Editing a nanobody against an Actinomycetes aminotransferase

The target is an aminotransferase class III-fold pyridoxal phosphate-dependent enzyme from an Actinomycetes bacterium.

Target sequence, possibly a single domain: MANLKLMDANDTVGNAAHLGDVLGQRLAPLESHQGVVEVRRLGTMTGIEVSPVDGLERTGFEICQIMKNNGVLTRPLGDVVVLMPPLAMNDTDLNTVVDVCISAIDQVTG

Starting nanobody, numbered sequentially along the chain: QVQLVESGGSLVQPGGSLRLSCAASGRTSSISSIGWFRQAPGKEREFVAAIWWVVGNTNYADSAKGRFTLSRDNTKNTVYLQMNSLKPDDTAVYYCAARRLGIRGSGLEEYDYWGQGTQVTVSS

The predicted pose of the binder on its target:
Amino acid sequence: MANLKLMDANDTVGNAAHLGDVLGQRLAPLESHQGVVEVRRLGTMTGIEVSPVDGLERTGFEICQIMKNNGVLTRPLGDVVVLMPPLAMNDTDLNTVVDVCISAIDQVTG
Amino acid sequence: QVQLVESGGSLVQPGGSLRLSCAASGRTSSISSIGWFRQAPGKEREFVAAIWWVVGNTNYADSAKGRFTLSRDNTKNTVYLQMNSLKPDDTAVYYCAARRLGIRGSGLEEYDYWGQGTQVTVSS
Repeated sequence: MANLKLMDANDTVGNAAHLGDVLGQRLAPLESHQGVVEVRRLGTMTGIEVSPVDGLERTGFEICQIMKNNGVLTRPLGDVVVLMPPLAMNDTDLNTVVDVCISAIDQVTG
Repeated sequence: QVQLVESGGSLVQPGGSLRLSCAASGRTSSISSIGWFRQAPGKEREFVAAIWWVVGNTNYADSAKGRFTLSRDNTKNTVYLQMNSLKPDDTAVYYCAARRLGIRGSGLEEYDYWGQGTQVTVSS
């Protein structure tokens, strides 16, 4: 009985859905970004495909290096920047992740 | 709308130093980067330096490298251009400008918002 009440009080599933909604809203500017081909999202798992940059062979890698230098660790898949925030992440940290991601993409593809 | 106001322009002697400020207001969340440009009499406006608003990376024209330093104070929405070892050739009106998120390119045409300019004069 106590375990079920504790599980209800810790709504981790609801937070994951909330993070997905926030990601959708905060990433919306990328849909009109000239350096972004497509944003694909399933829940909190997000893939941002970026346009090729003349003279740059590893565009996704360069973006992720800038993000790492700003405290956001993620992995590229070629020209796709992948975001997979932890399910328990709060809104402040998520906003930081998104702000850093958008700025890094903007710098590299601009 | 983003508004930009430059300040700090002055008369200085060769070898002197000066710090310019660019205060941003309005919809500052739409800013990608802030650039400094300058225009000497009879010349075209030229790039000096730029700083990306969130990640803080900087880029400098060859004429500015080693002498000028950009920095940002996010709590004041202000960018500073520290200019050292000033030369008479640095005499110009200095403008700050803002580039919106999502625009590709680094030329003058990519900057949508401009300040009024501040005069820097390097002379004896």

Every structure and outcome here is a computer prediction, not a laboratory measurement.

The first candidate is D112->Q, in the binder's CDR3, where the aspartate has no lasting contact with the target. Think of D112->Q as a roughly neutral edit for predicted binding. The glutamine also stays clear of the target, although binder L101 picks up a contact with target H33. The charge here seems to matter little, and the starting design remains the running best.

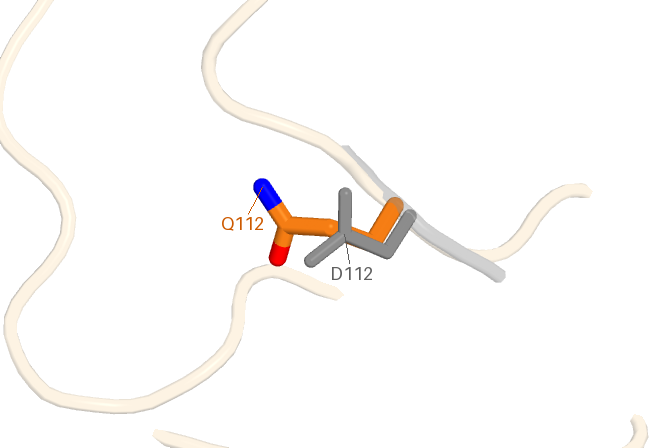
D112->Q has no target residue near enough to draw; close-ups show the old side chain in gray, the new in orange and target residues in blue. The close-ups each come from a single predicted structure, whose polar contacts are dashed; a bond that most other predictions lack is treated as absent in the text.

Next is L101->Q in CDR3, where the leucine rests against I102 and D106 on a target helix. In the L101->Q variant, the binder's modelled hold on the target is stronger. The glutamine keeps the D106 contact but not the one with I102. Binder S32 and W52 now lean on D106 too, while binder R99 loses its salt bridge to it. A polar amide may be a better neighbor than leucine for that charged residue. L101->Q joins the running best.

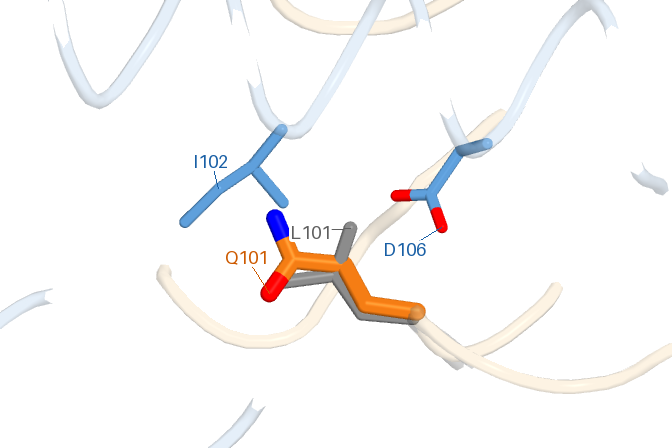
L101->Q with target I102 and D106.

V54->I adds a carbon to a CDR2 valine that lies against target D99, V100 and S103. For V54->I, predicted binding to the target is lower. Isoleucine touches the same residues, so the contacts do not explain the drop, though valine may already fill the space. V54 stays.

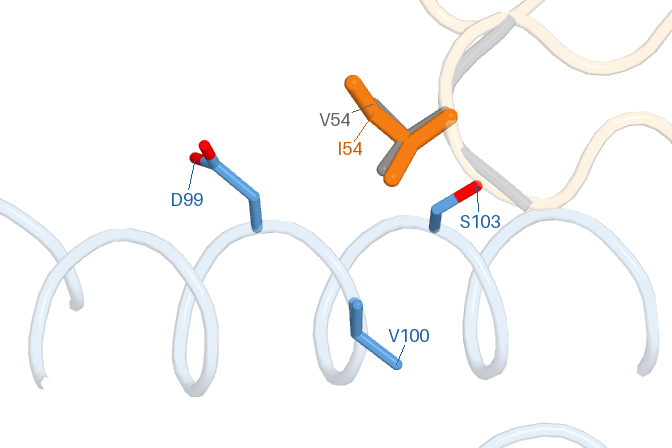
V54->I with target D99, V100 and S103.

R104->F replaces a CDR3 arginine that lies along target Q34, G35 and T109. Its backbone hydrogen-bonds to Q34, and its side chain to the backbones of target P52 and T109. Think of R104->F as a major downgrade to predicted binding. The binder no longer has a reliable placement on the target. A phenyl ring cannot donate hydrogen bonds, so it probably leaves those backbone groups without a partner. The running best keeps R104.

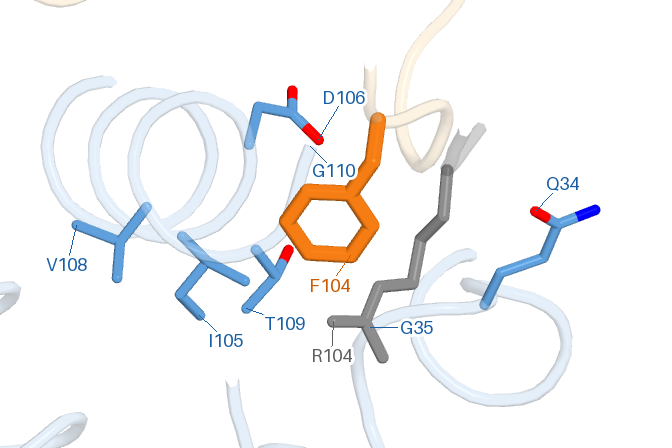
R104->F, overlaid on the running best's pose, with target residues including Q34, G35 and T109.

N57->I changes a CDR2 asparagine that touches target Q107 and hydrogen-bonds to it. In the N57->I variant, the binder's computed hold on the target is much weaker. Its position becomes uncertain, plausibly because isoleucine's hydrocarbon side chain cannot pair with the glutamine's amide. The edit is dropped.

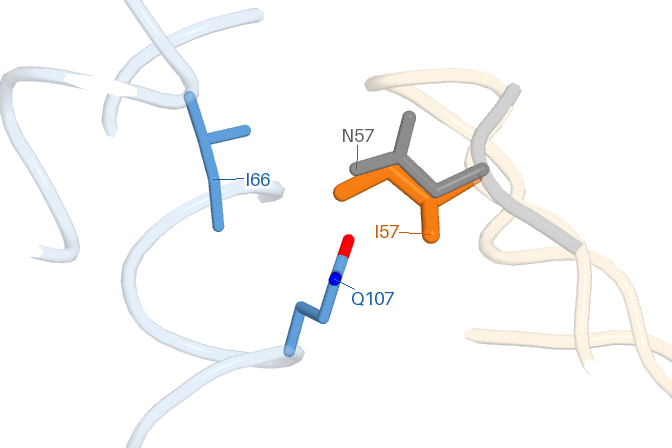
N57->I, overlaid on the running best's pose, with target I66 and Q107.

S32->H puts a ring in the binder's CDR1, where the serine sits against target D106. For S32->H, predicted binding is far lower. No dependable arrangement of the complex emerges. Binder W52, Q101 and G102 also gather around D106, which likely leaves too little room for histidine. The serine stays.

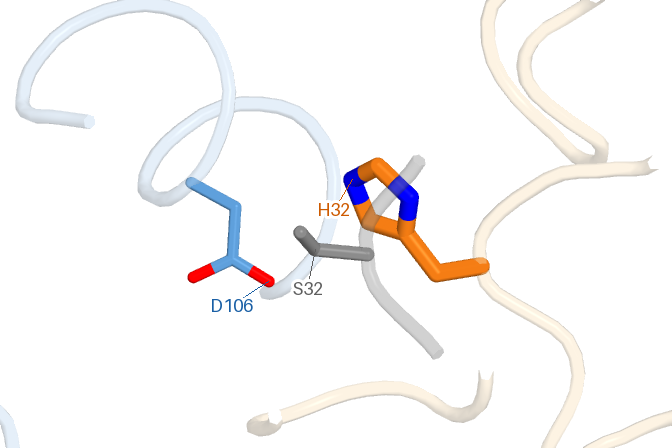
S32->H with target D106.

S32->A removes the hydroxyl from that same serine beside target D106. Think of S32->A as an upgrade to predicted binding. Alanine still rests on D106, so the contacts give no clear reason. Together with the histidine result, this suggests that a compact side chain matters more here than the ability to hydrogen-bond. The running best now carries S32->A + L101->Q.

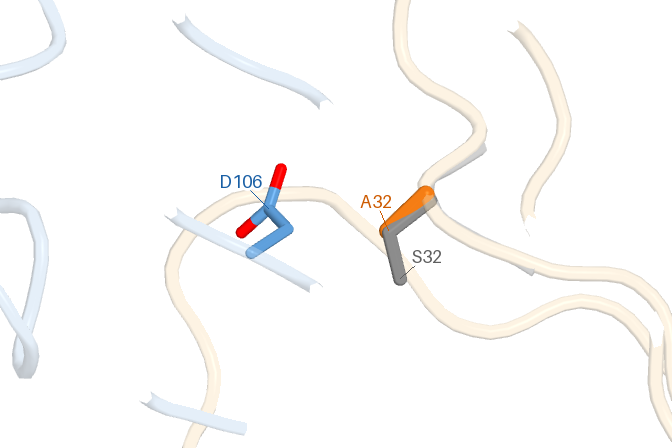
S32->A with target D106.

I103->E places a charge in CDR3, where the isoleucine only grazes target Q34 and G110. In the I103->E variant, the binder's expected hold on the target is weaker. Glutamate brushes the same residues just as lightly, leaving the decline unexplained by contacts. One possibility is that the branched, nonpolar isoleucine helps the loop keep its shape. I103 is retained.

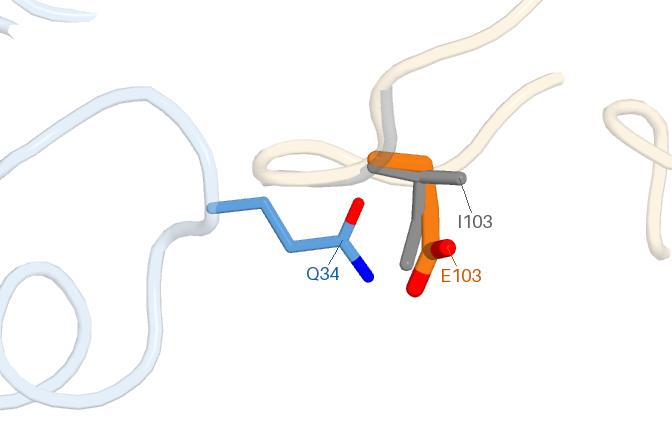
I103->E with target Q34.

G105->S adds a side chain to a CDR3 glycine that just reaches target G110. For G105->S, modelled binding is much lower. The serine has no consistent target contact, and neighboring binder R104 loses its hydrogen bond to the backbone of target P52. Glycine permits backbone angles that other residues resist, and the loop may need them to position the arginine. The edit is set aside.

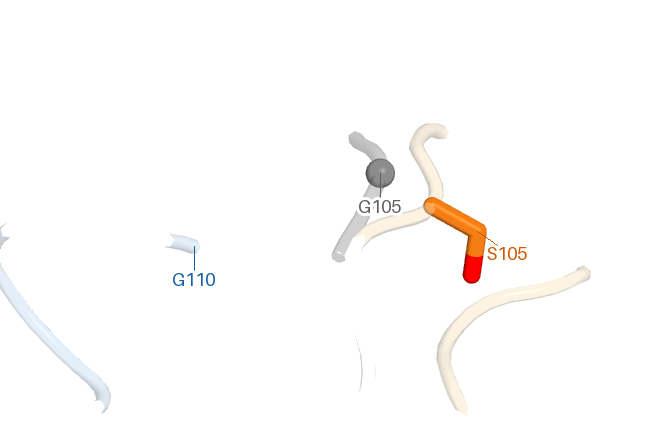
G105->S with target G110.

A32->Y swaps the CDR1 alanine touching target D106 for a large aromatic residue. Think of A32->Y as a steep downgrade to predicted binding. The binder cannot be placed with confidence. Serine and alanine fit here while histidine and tyrosine apparently do not, which points to a size limit. The running best keeps A32.

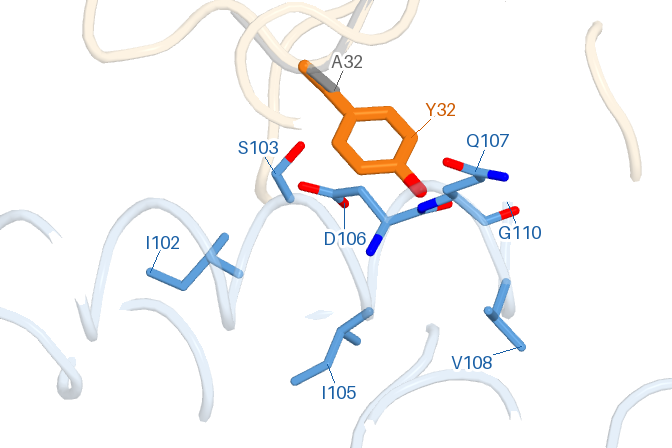
A32->Y, overlaid on the running best's pose, with target residues including I102, S103, D106 and Q107.

V55->E changes a CDR2 valine that nestles against target I66, N70 and S103 and hydrogen-bonds to S103 through its backbone. In the V55->E variant, the binder's predicted hold on the target is far weaker. The complex has no well-defined arrangement. Glutamate is longer and charged, and burying it beside the nonpolar I66 would probably cost it favorable contact with water. V55 stays.

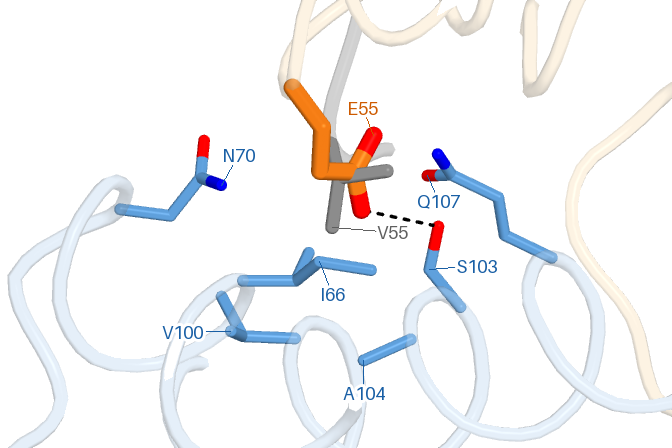
V55->E with target residues including I66, N70, V100 and S103.

G102->S alters a CDR3 glycine whose backbone hydrogen-bonds to target H33 and D106 and to the backbone of Q34. For G102->S, computed binding is sharply lower. The binder's placement is again in doubt. Those bonds require the main chain to come very close to the target, and even a small side chain may block the approach or bend the loop. The glycine is kept.

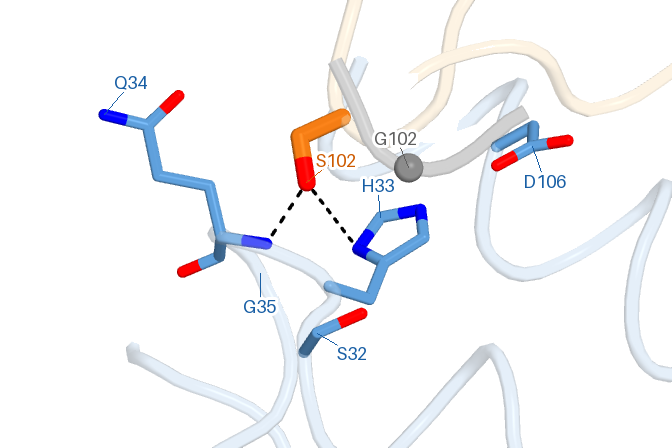
G102->S with target residues including H33, Q34 and D106.

G105->D puts an acid at the CDR3 glycine that skims target G110. Think of G105->D as a large downgrade to predicted binding. No trustworthy pose is found. Since uncharged serine also fares badly, the loss of glycine's flexibility or small size is a likelier common cause than charge. The running best is unchanged.

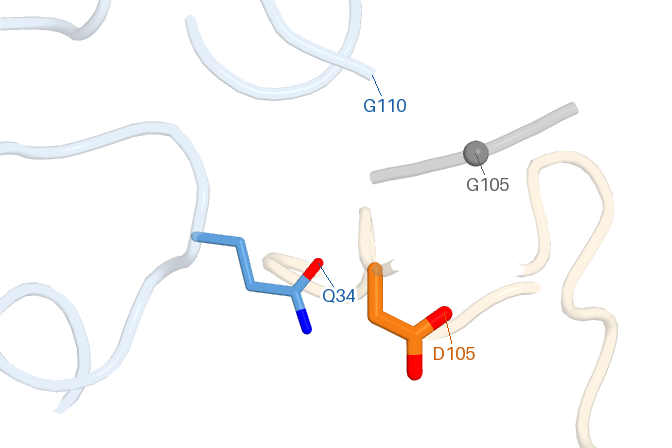
G105->D, overlaid on the running best's pose, with target Q34 and G110.

I103->N brings a neutral amide to the CDR3 isoleucine that lightly touches target Q34 and G110. In the I103->N variant, the binder's modelled hold on the target is weaker. The faint contacts persist, but binder R104 loses its hydrogen bond to the backbone of target P52. Both polar replacements fall short, consistent with isoleucine supporting the loop more than gripping the target. I103 stays.

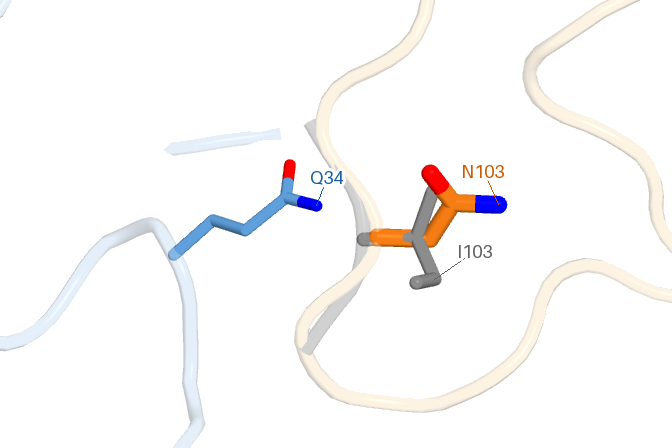
I103->N with target Q34.

N57->D turns the CDR2 amide that hydrogen-bonds to target Q107 into an acid of nearly the same shape. For N57->D, predicted binding is far lower. The binder fails to settle into a convincing position. Aspartate adds a negative charge and, like isoleucine, has no side-chain hydrogen-bond donor, so the shared problem may be the loss of asparagine's NH2 group. N57 is retained.

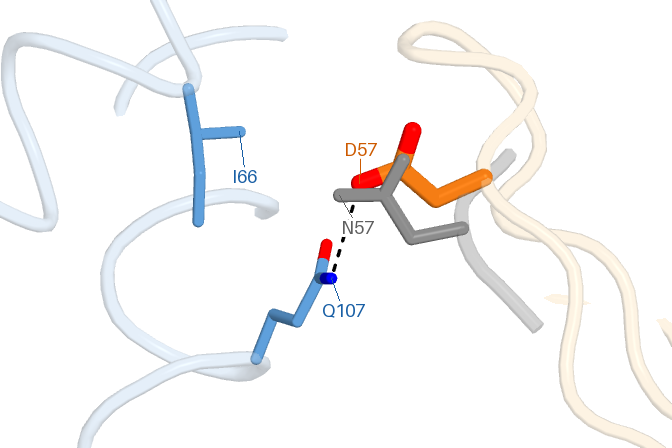
N57->D with target I66 and Q107.

E110->V replaces a glutamate in the binder's CDR3 that makes no regular contact with the target. Think of E110->V as an upgrade to predicted binding. The valine does not engage the target either, but binder V55 gains a contact with target V100. Any benefit is probably indirect, perhaps from a change in loop shape or one less negative charge facing an acidic target, and the contacts cannot settle which. E110->V joins the running best.

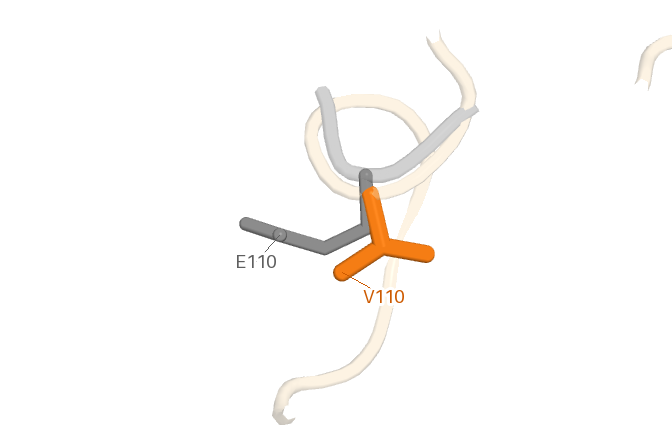
E110->V, with no target residue near enough to draw.

The best design overall is S32->A + L101->Q + E110->V. Its predicted binding is far better than the starting nanobody's, and its interface is modelled with confidence.

Final sequence: QVQLVESGGSLVQPGGSLRLSCAASGRTSSIASIGWFRQAPGKEREFVAAIWWVVGNTNYADSAKGRFTLSRDNTKNTVYLQMNSLKPDDTAVYYCAARRQGIRGSGLEVYDYWGQGTQVTVSS

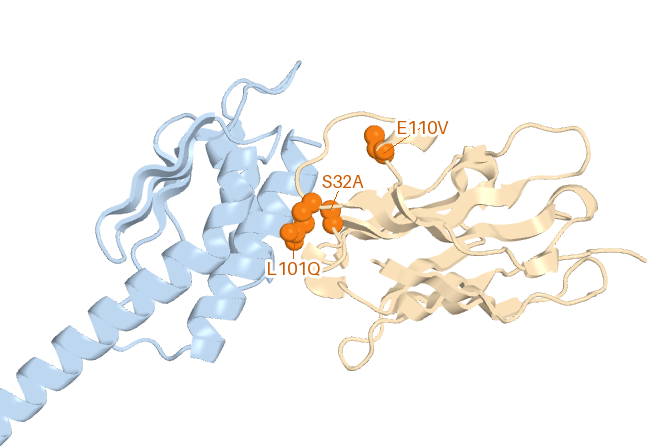
The whole final complex, with the target in pale blue, the binder in pale orange and the side chains that differ from the start as orange spheres.

The predictions favor a binder that lies closely along the target helix running from D99 to T109 and also reaches the loop at H33 and Q34. Around target D106, they prefer a small residue at binder position 32, with alanine the best tried, and glutamine over leucine at 101. Binder W52 also touches D106 and Q107, though it is never varied. In CDR2, the compact valines V54 and V55 cover the patch formed by target I66, N70, D99, V100 and S103, and N57 offers a neutral amide to target Q107.

In CDR3, the predictions favor glycine at 102, whose backbone bonds to target H33, Q34 and D106, and at 105, which in the final design bonds backbone to backbone with target G110. Between them, they favor nonpolar I103 and an arginine at 104 that reaches the backbones of target P52 and T109. Away from the contact surface, valine is preferred to glutamate at binder position 110.

The binder edits to avoid, on these predictions, are rings at 32 or 104, extra bulk at 54, an acid at 55, loss of the amide at 57, polar residues at 103 and side chains on G102 or G105.